Designing a minibinder for a DUF2384 protein

The target is a DUF2384 domain-containing protein from Cytophagales.

Target sequence: MNTIVSIPAAAATGMQFVQQVRTGLPTAEAQRQVRQLAVELDLTLGDMSGILATAERTFARQLSADKALALNKSQAERLLLLQLLAAHGLAVFEDQGKFNRWLRRPLPVLQQQSPLQLLDTVTGFRVVDQLLGRMEHGVYS

Starting binder: DILARSLRFEIDMLREIKKRAAGEENGAEELEKAIRKAARAFKEAAENSPVFRGRKLSEEEIVSELRSLLQ

Structure prediction before any mutation:
Amino acid sequence: MNTIVSIPAAAATGMQFVQQVRTGLPTAEAQRQVRQLAVELDLTLGDMSGILATAERTFARQLSADKALALNKSQAERLLLLQLLAAHGLAVFEDQGKFNRWLRRPLPVLQQQSPLQLLDTVTGFRVVDQLLGRMEHGVYS
Amino acid sequence: DILARSLRFEIDMLREIKKRAAGEENGAEELEKAIRKAARAFKEAAENSPVFRGRKLSEEEIVSELRSLLQ
Repeated sequence: MNTIVSIPAAAATGMQFVQQVRTGLPTAEAQRQVRQLAVELDLTLGDMSGILATAERTFARQLSADKALALNKSQAERLLLLQLLAAHGLAVFEDQGKFNRWLRRPLPVLQQQSPLQLLDTVTGFRVVDQLLGRMEHGVYS
Repeated sequence: DILARSLRFEIDMLREIKKRAAGEENGAEELEKAIRKAARAFKEAAENSPVFRGRKLSEEEIVSELRSLLQ
């Protein structure tokens, strides 16, 4: 996990992300990353399925099959976005437990939705990341 | 306690598999394979995570916990 996730620098990090999505994730790495993030962020199958925009029953079958887990580009992109968000959140909160509790807290700024609920869309990732950025710089709404 | 909470993802997955297995001839064998695969995958992921702070987990310990939680 830590060797794959990095805090993005400007354009260089953006191209690194694009190259990772275009290259795809090796199937063994995809399996490992999904489970590592689930352990770190305390995610259920439902949480991860929503983040990857896939049906829970379909995802369960994929995870249990003898064949390795293969993610399409959209799923790979969302998994990589989750990795970046997790690293950013940990850097801001400096405590995994605190970040995990915040992920589940309904927030007025999010119309009483939790940050975790927003991660089922790419736009939601951006909104949550921007909120983390405001917290990092001491700007609270 | 931390082990049981951390296995929630795996348990959700295995419950879906168990539901399908109940309707199939080879269901028990497929569920057992899924339990073993989940335990190995979890072990690898957890051992690289600071959540477990270097706690050494055996595959059999995880299998035992998964079977207990699936009841």

Every structure here is predicted, and every binding outcome is computed from those structures rather than measured.

What does D12N do in the binder's first helix? Prediction: it ranks worse than the parent, the best design so far, and only designs that rank better carry forward. D12 lies against target L45 and hydrogen bonds to its backbone. Asparagine keeps the contact but loses the bond, suggesting that a charged carboxylate is the better acceptor here.

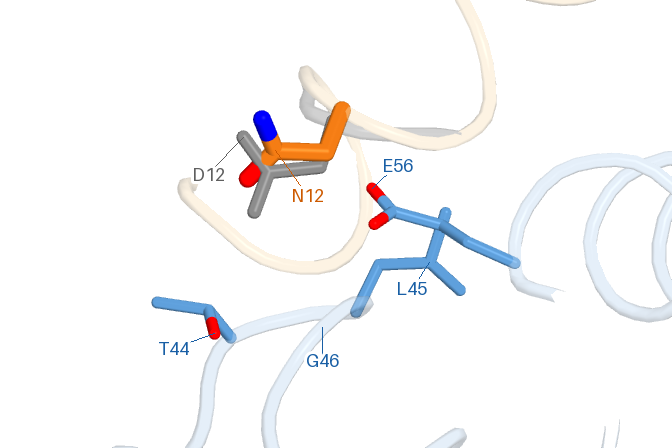
D12N near target T44, L45, G46 and E56, with the old side chain gray, the new one orange and target residues blue. Here and below, any dashes link polar atoms that lie close in one sampled model; the text counts only contacts that most of the models share.

How does F9P fare in the same helix? Prediction: affinity is expected to drop sharply. F9 nestles among target V34, A38, T44, L45, M48, F59 and L63, a largely hydrophobic pocket. The proline design cannot be placed reliably, probably because it gives up that filling and also strains the helix.

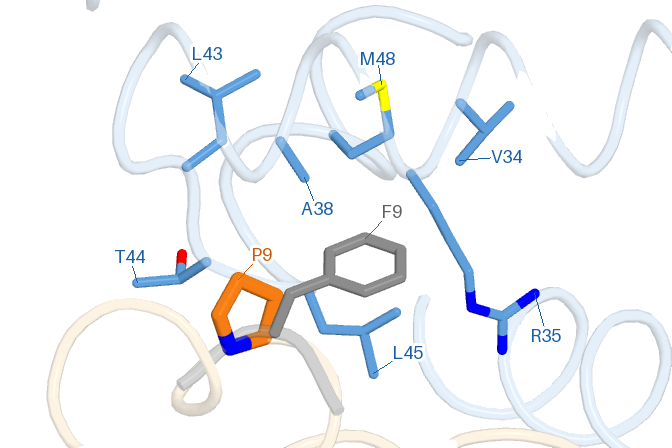
F9P laid onto the parent's pose, near target V34, A38, L45 and M48.

What about M13Y, one turn along? Prediction: the ranking is essentially unchanged. Methionine contacts target A60 and L63, and tyrosine adds S64. Meanwhile, binder I17 loses target A60 and S64, and binder R20 loses target R61, so the ring may simply trade contacts with its neighbors.

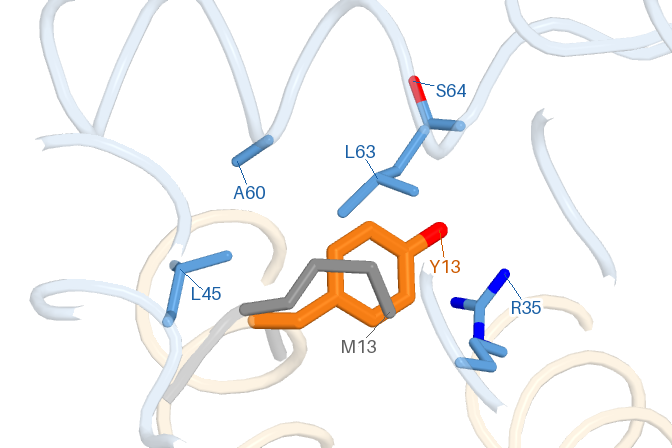
M13Y beside target A60, L63 and S64.

And M13Q? Prediction: this design ranks far worse. No dependable binding pose emerges. Glutamine is close to methionine in size, so the likely problem is putting a polar amide against the nonpolar side chains of target A60 and L63.

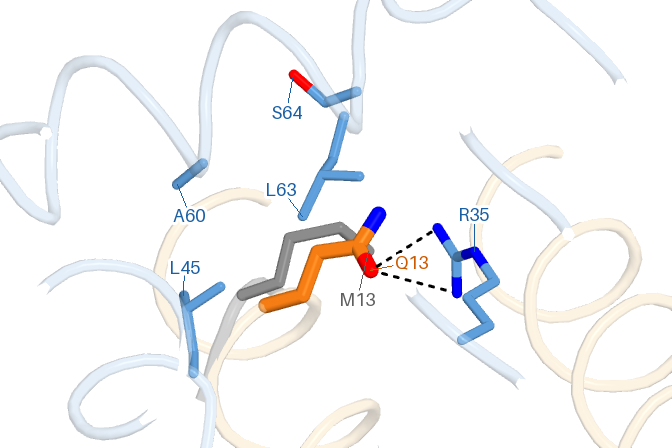
M13Q with target L45, A60 and L63.

What happens with F9N/D12M/E44D/A45L, spread over the first two helices? Prediction: a large reduction in affinity is expected. The design's placement is uncertain. It removes the binder's pocket-filling ring and the carboxylate that bonds to target L45. It also shortens binder E44, near target R32, and enlarges binder A45, against target R35 and Q36. No single substitution can be blamed.

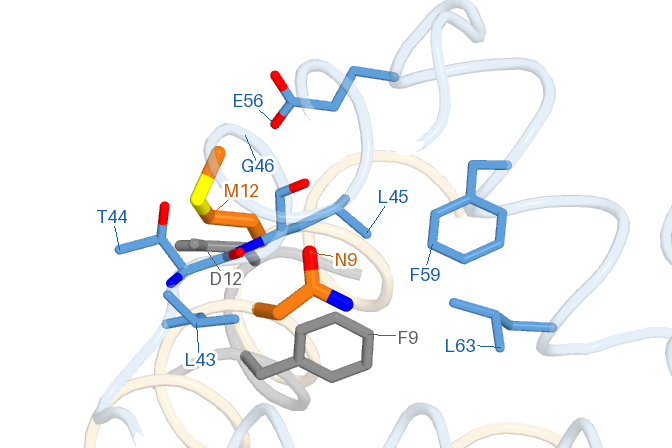
F9N/D12M laid onto the parent's pose, near target T44, L45, F59 and L63.

How does M13I compare? Prediction: it is expected to enhance affinity, and it becomes the parent. Isoleucine keeps target A60 and L63 and adds L45. Its branched hydrocarbon seems to fit this patch well enough to outweigh losses elsewhere: the salt bridge from binder R5 to target D42, and the contacts of binder F9 and I17 with target F59 and A60, respectively.

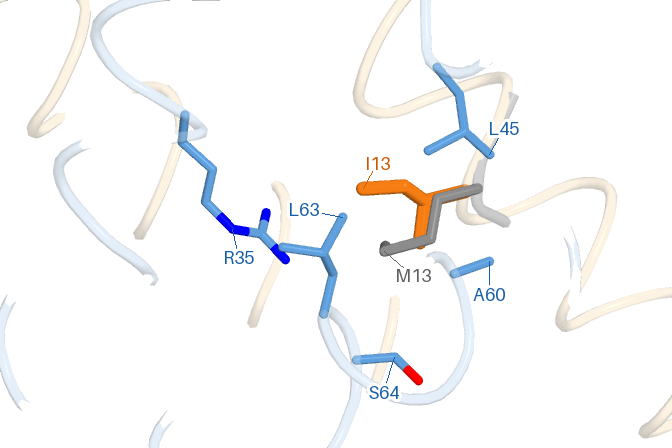
M13I among target L45, A60 and L63.

What does V51N do in the loop after the second helix? Prediction: the design ranks about level with the parent. Valine only grazes target Q96. Asparagine comes near target V39, E40, Q96 and N100, but all these contacts are faint, which may be why little changes.

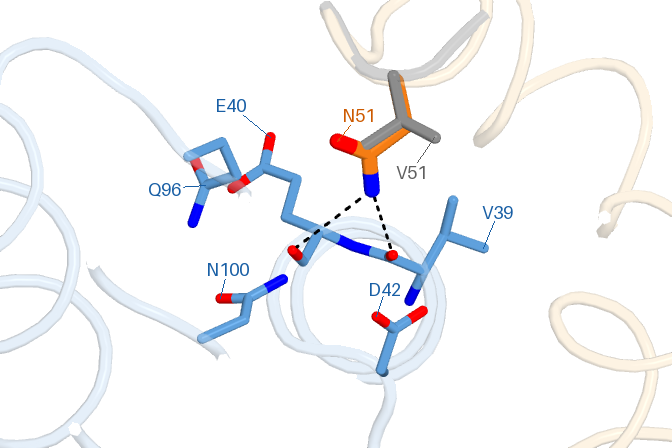
V51N near target V39, E40, Q96 and N100.

Back on the first helix, what about I13R? Prediction: it ranks much worse. Arginine keeps target L63, loses L45 and A60, and brings a positive charge close to target R35. Salt bridges appear from binder R5 and K37 to target D42 and D66, respectively, but apparently cannot compensate. As with glutamine, a strongly polar group seems ill suited to this patch.

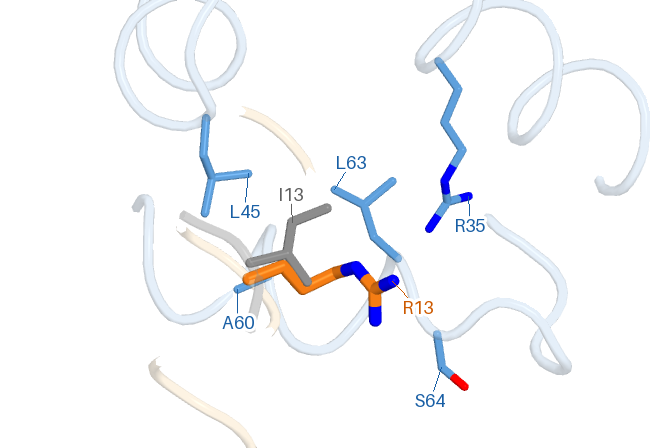
I13R with target R35, L45, A60 and L63.

How does the loop respond to S49P? Prediction: affinity is expected to stay about the same. Serine brushes target V39 and E40, while proline rests against E40. Binder R20 regains target R61, but binder E44 loses its salt bridge to target R32, so gains and losses may cancel.

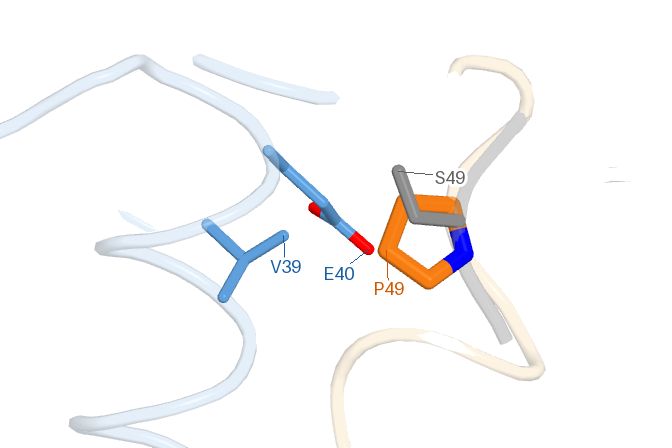
S49P beside target V39 and E40.

What comes of E10F/K37R/F42M/A46T, across the first two helices? Prediction: the combination ranks far below the parent. At binder position 10, a salt bridge to target R35 gives way to nonpolar contact with R35 and V39. Binder K37 hydrogen bonds to the backbone of target L63, S64 and A65, whereas arginine keeps only the S64 bond. Methionine 42 loosens the hold on target V39, and position 46 has no lasting contact either way. The bridge from binder E44 to target R32 also goes. Any of these losses could contribute.

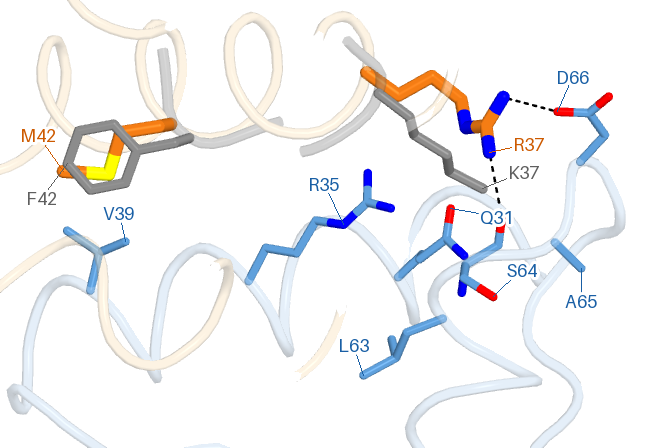
K37R/F42M near target V39, L63, S64 and A65.

What does S49T do in the loop? Prediction: it ranks better and is carried forward. Where serine made only glancing contact, threonine settles against target Q36, V39 and E40. Binder V51 now meets target V39 too, although binder K37 loses its backbone bond to target L63. The added methyl group plausibly fills out this edge of the interface more broadly than proline did.

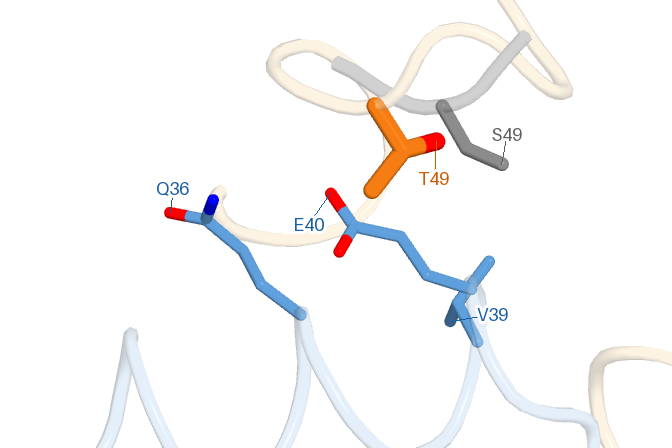
S49T with target Q36, V39 and E40.

How does F9L fare on the first helix? Prediction: it is expected to reduce affinity. Leucine retains target R35, A38 and L45 but no longer reaches V34, T44, M48 or L63, and binder I13 loses target L45. Hydrophobicity alone seems insufficient, and the pocket appears to need the reach of the ring.

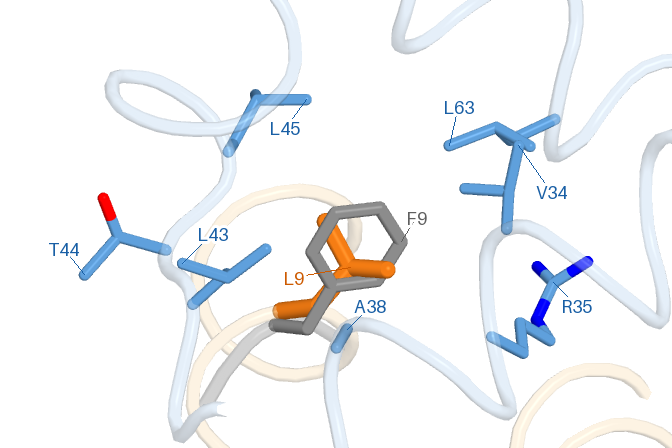
F9L among target V34, R35, A38, L45 and L63.

What about A41I on the second helix? Prediction: the design ranks worse. Both alanine and isoleucine lie against target R35, so the extra bulk finds no new partner. Binder V51 loses target V39, hinting that the larger side chain nudges this side of the binder out of position.

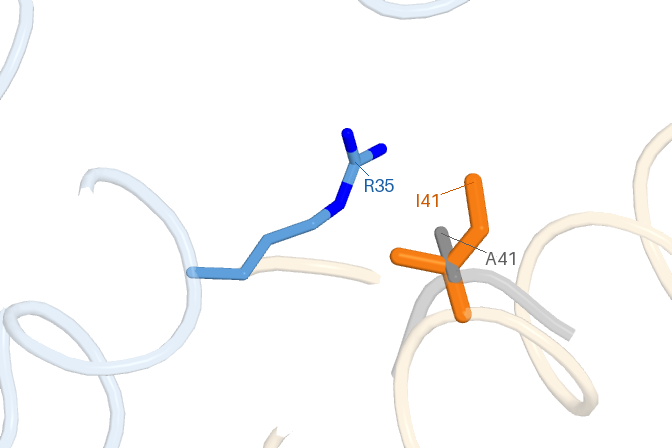
A41I beside target R35.

And A45S, a turn later? Prediction: lower affinity is expected. Alanine contacts target R35 and Q36, while serine contacts Q36 and V39. Binder E10 sits less closely against target R35, and binder T49 and V51 lose target Q36 and V39, respectively. A hydroxyl may be a poor fit in this snug spot, and serine also favors helices less than alanine does.

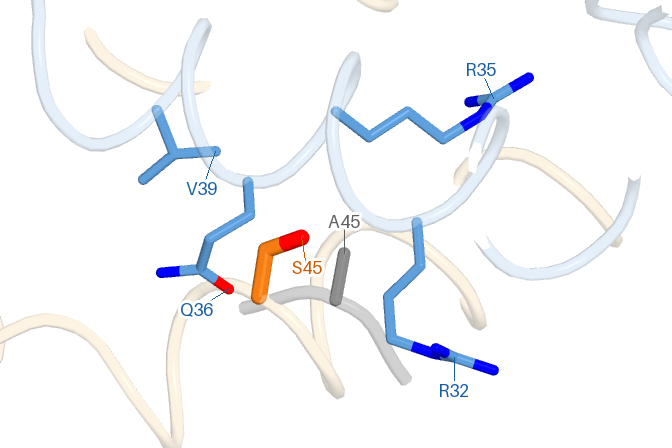
A45S near target R32, R35, Q36 and V39.

What does the neighboring E44L do? Prediction: it ranks below the parent. Both side chains merely skim target R32, and binder V51 again loses target V39. Removing a negative charge near the arginine could matter, but the direct contacts do not explain the result.

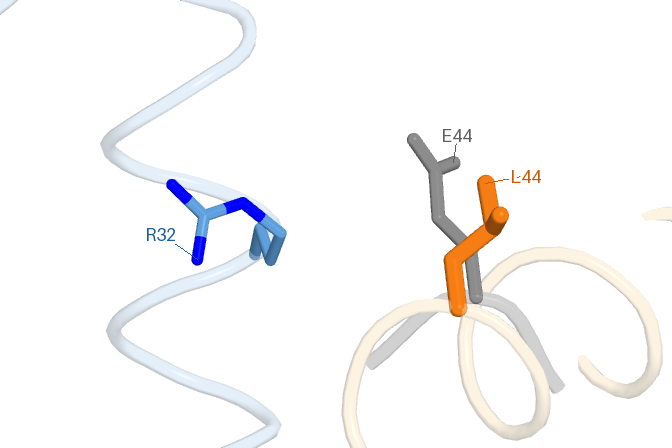
E44L near target R32.

How does R5Y play out early in the first helix? Prediction: it is expected to reduce affinity. Tyrosine leans on target D42, which arginine hardly reaches in this parent, and binder K37 gains backbone bonds to target L63 and S64. However, binder T49 loses target Q36 and binder V51 loses target V39. The looser loop or the missing charge near D42 may be responsible.

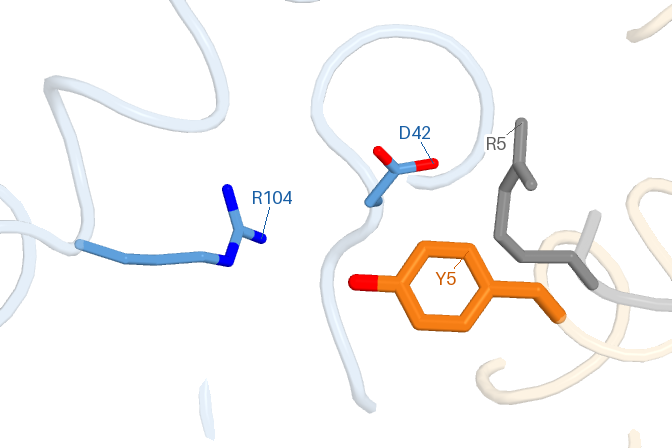
R5Y with target D42 and R104.

What about K37Q on the second helix? Prediction: the ranking hardly moves. Lysine contacts target S64 and A65 and hydrogen bonds to the A65 backbone. Glutamine keeps only the S64 contact, suggesting that neither that bond nor the positive charge is essential.

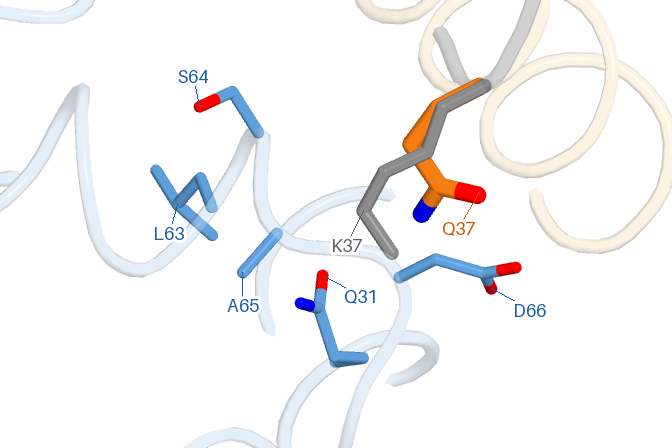
K37Q near target S64, A65 and D66.

What happens with E16H/K37R/A38S/E65K, which spans all three helices? Prediction: it is expected to enhance affinity, and the substitutions are kept. Binder E16 touched target A60 but sat near the like-charged target E56. Histidine instead hydrogen bonds to E56 and lies against E56, R57 and A60. Binder R37 bonds to the backbone of target S64 rather than A65, and contacts D66. Binder S38 just reaches target R35, binder K65 has no regular partner, and binder A45 gains target R32. Swapping repulsion for a hydrogen bond is an attractive explanation, but this design does not isolate it.

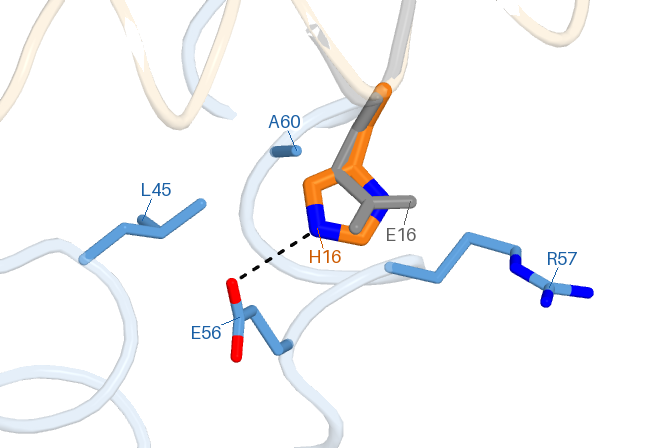
E16H with target E56, R57 and A60.

That design is the best overall. It carries M13I/E16H/K37R/A38S/S49T/E65K, ranks far better than the start, and has a confidently predicted interface.

Final binder: DILARSLRFEIDILRHIKKRAAGEENGAEELEKAIRRSARAFKEAAENTPVFRGRKLSEEEIVSKLRSLLQ

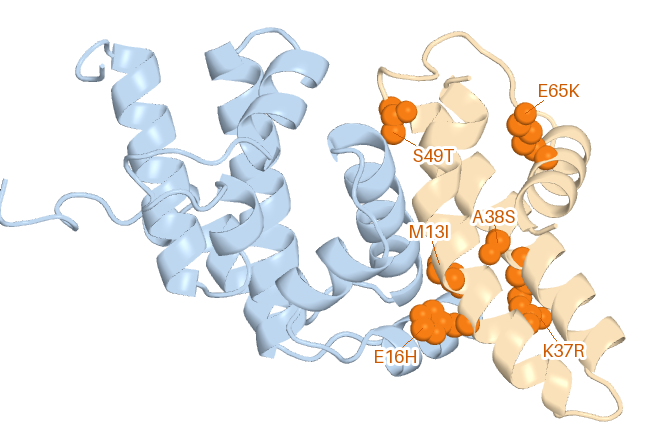
The final complex, with the target pale blue, the binder pale orange and side chains that differ from the start as orange spheres.

The predictions favor a hydrophobic core on the binder's first helix: phenylalanine at 9 to fill the pocket around target V34, A38, L45, M48 and L63, and isoleucine at 13 against target L45, A60 and L63. Beside it, they favor aspartate at 12 to bond with the target L45 backbone. The best design also pairs binder E10 with target R35 and binder H16 with target E56, though neither position was changed alone.

On the second helix, the predictions prefer alanine at binder positions 41 and 45, close against target R35, and glutamate over leucine at 44. In the loop, they favor threonine at 49, with binder F42, V51 and F52 joining it around target V39. Position 37 appears more forgiving. They argue against smaller side chains at 9, glutamine or arginine at 13, extra bulk at 41, tyrosine at 5, and changes that loosen the loop's hold on target Q36 and V39.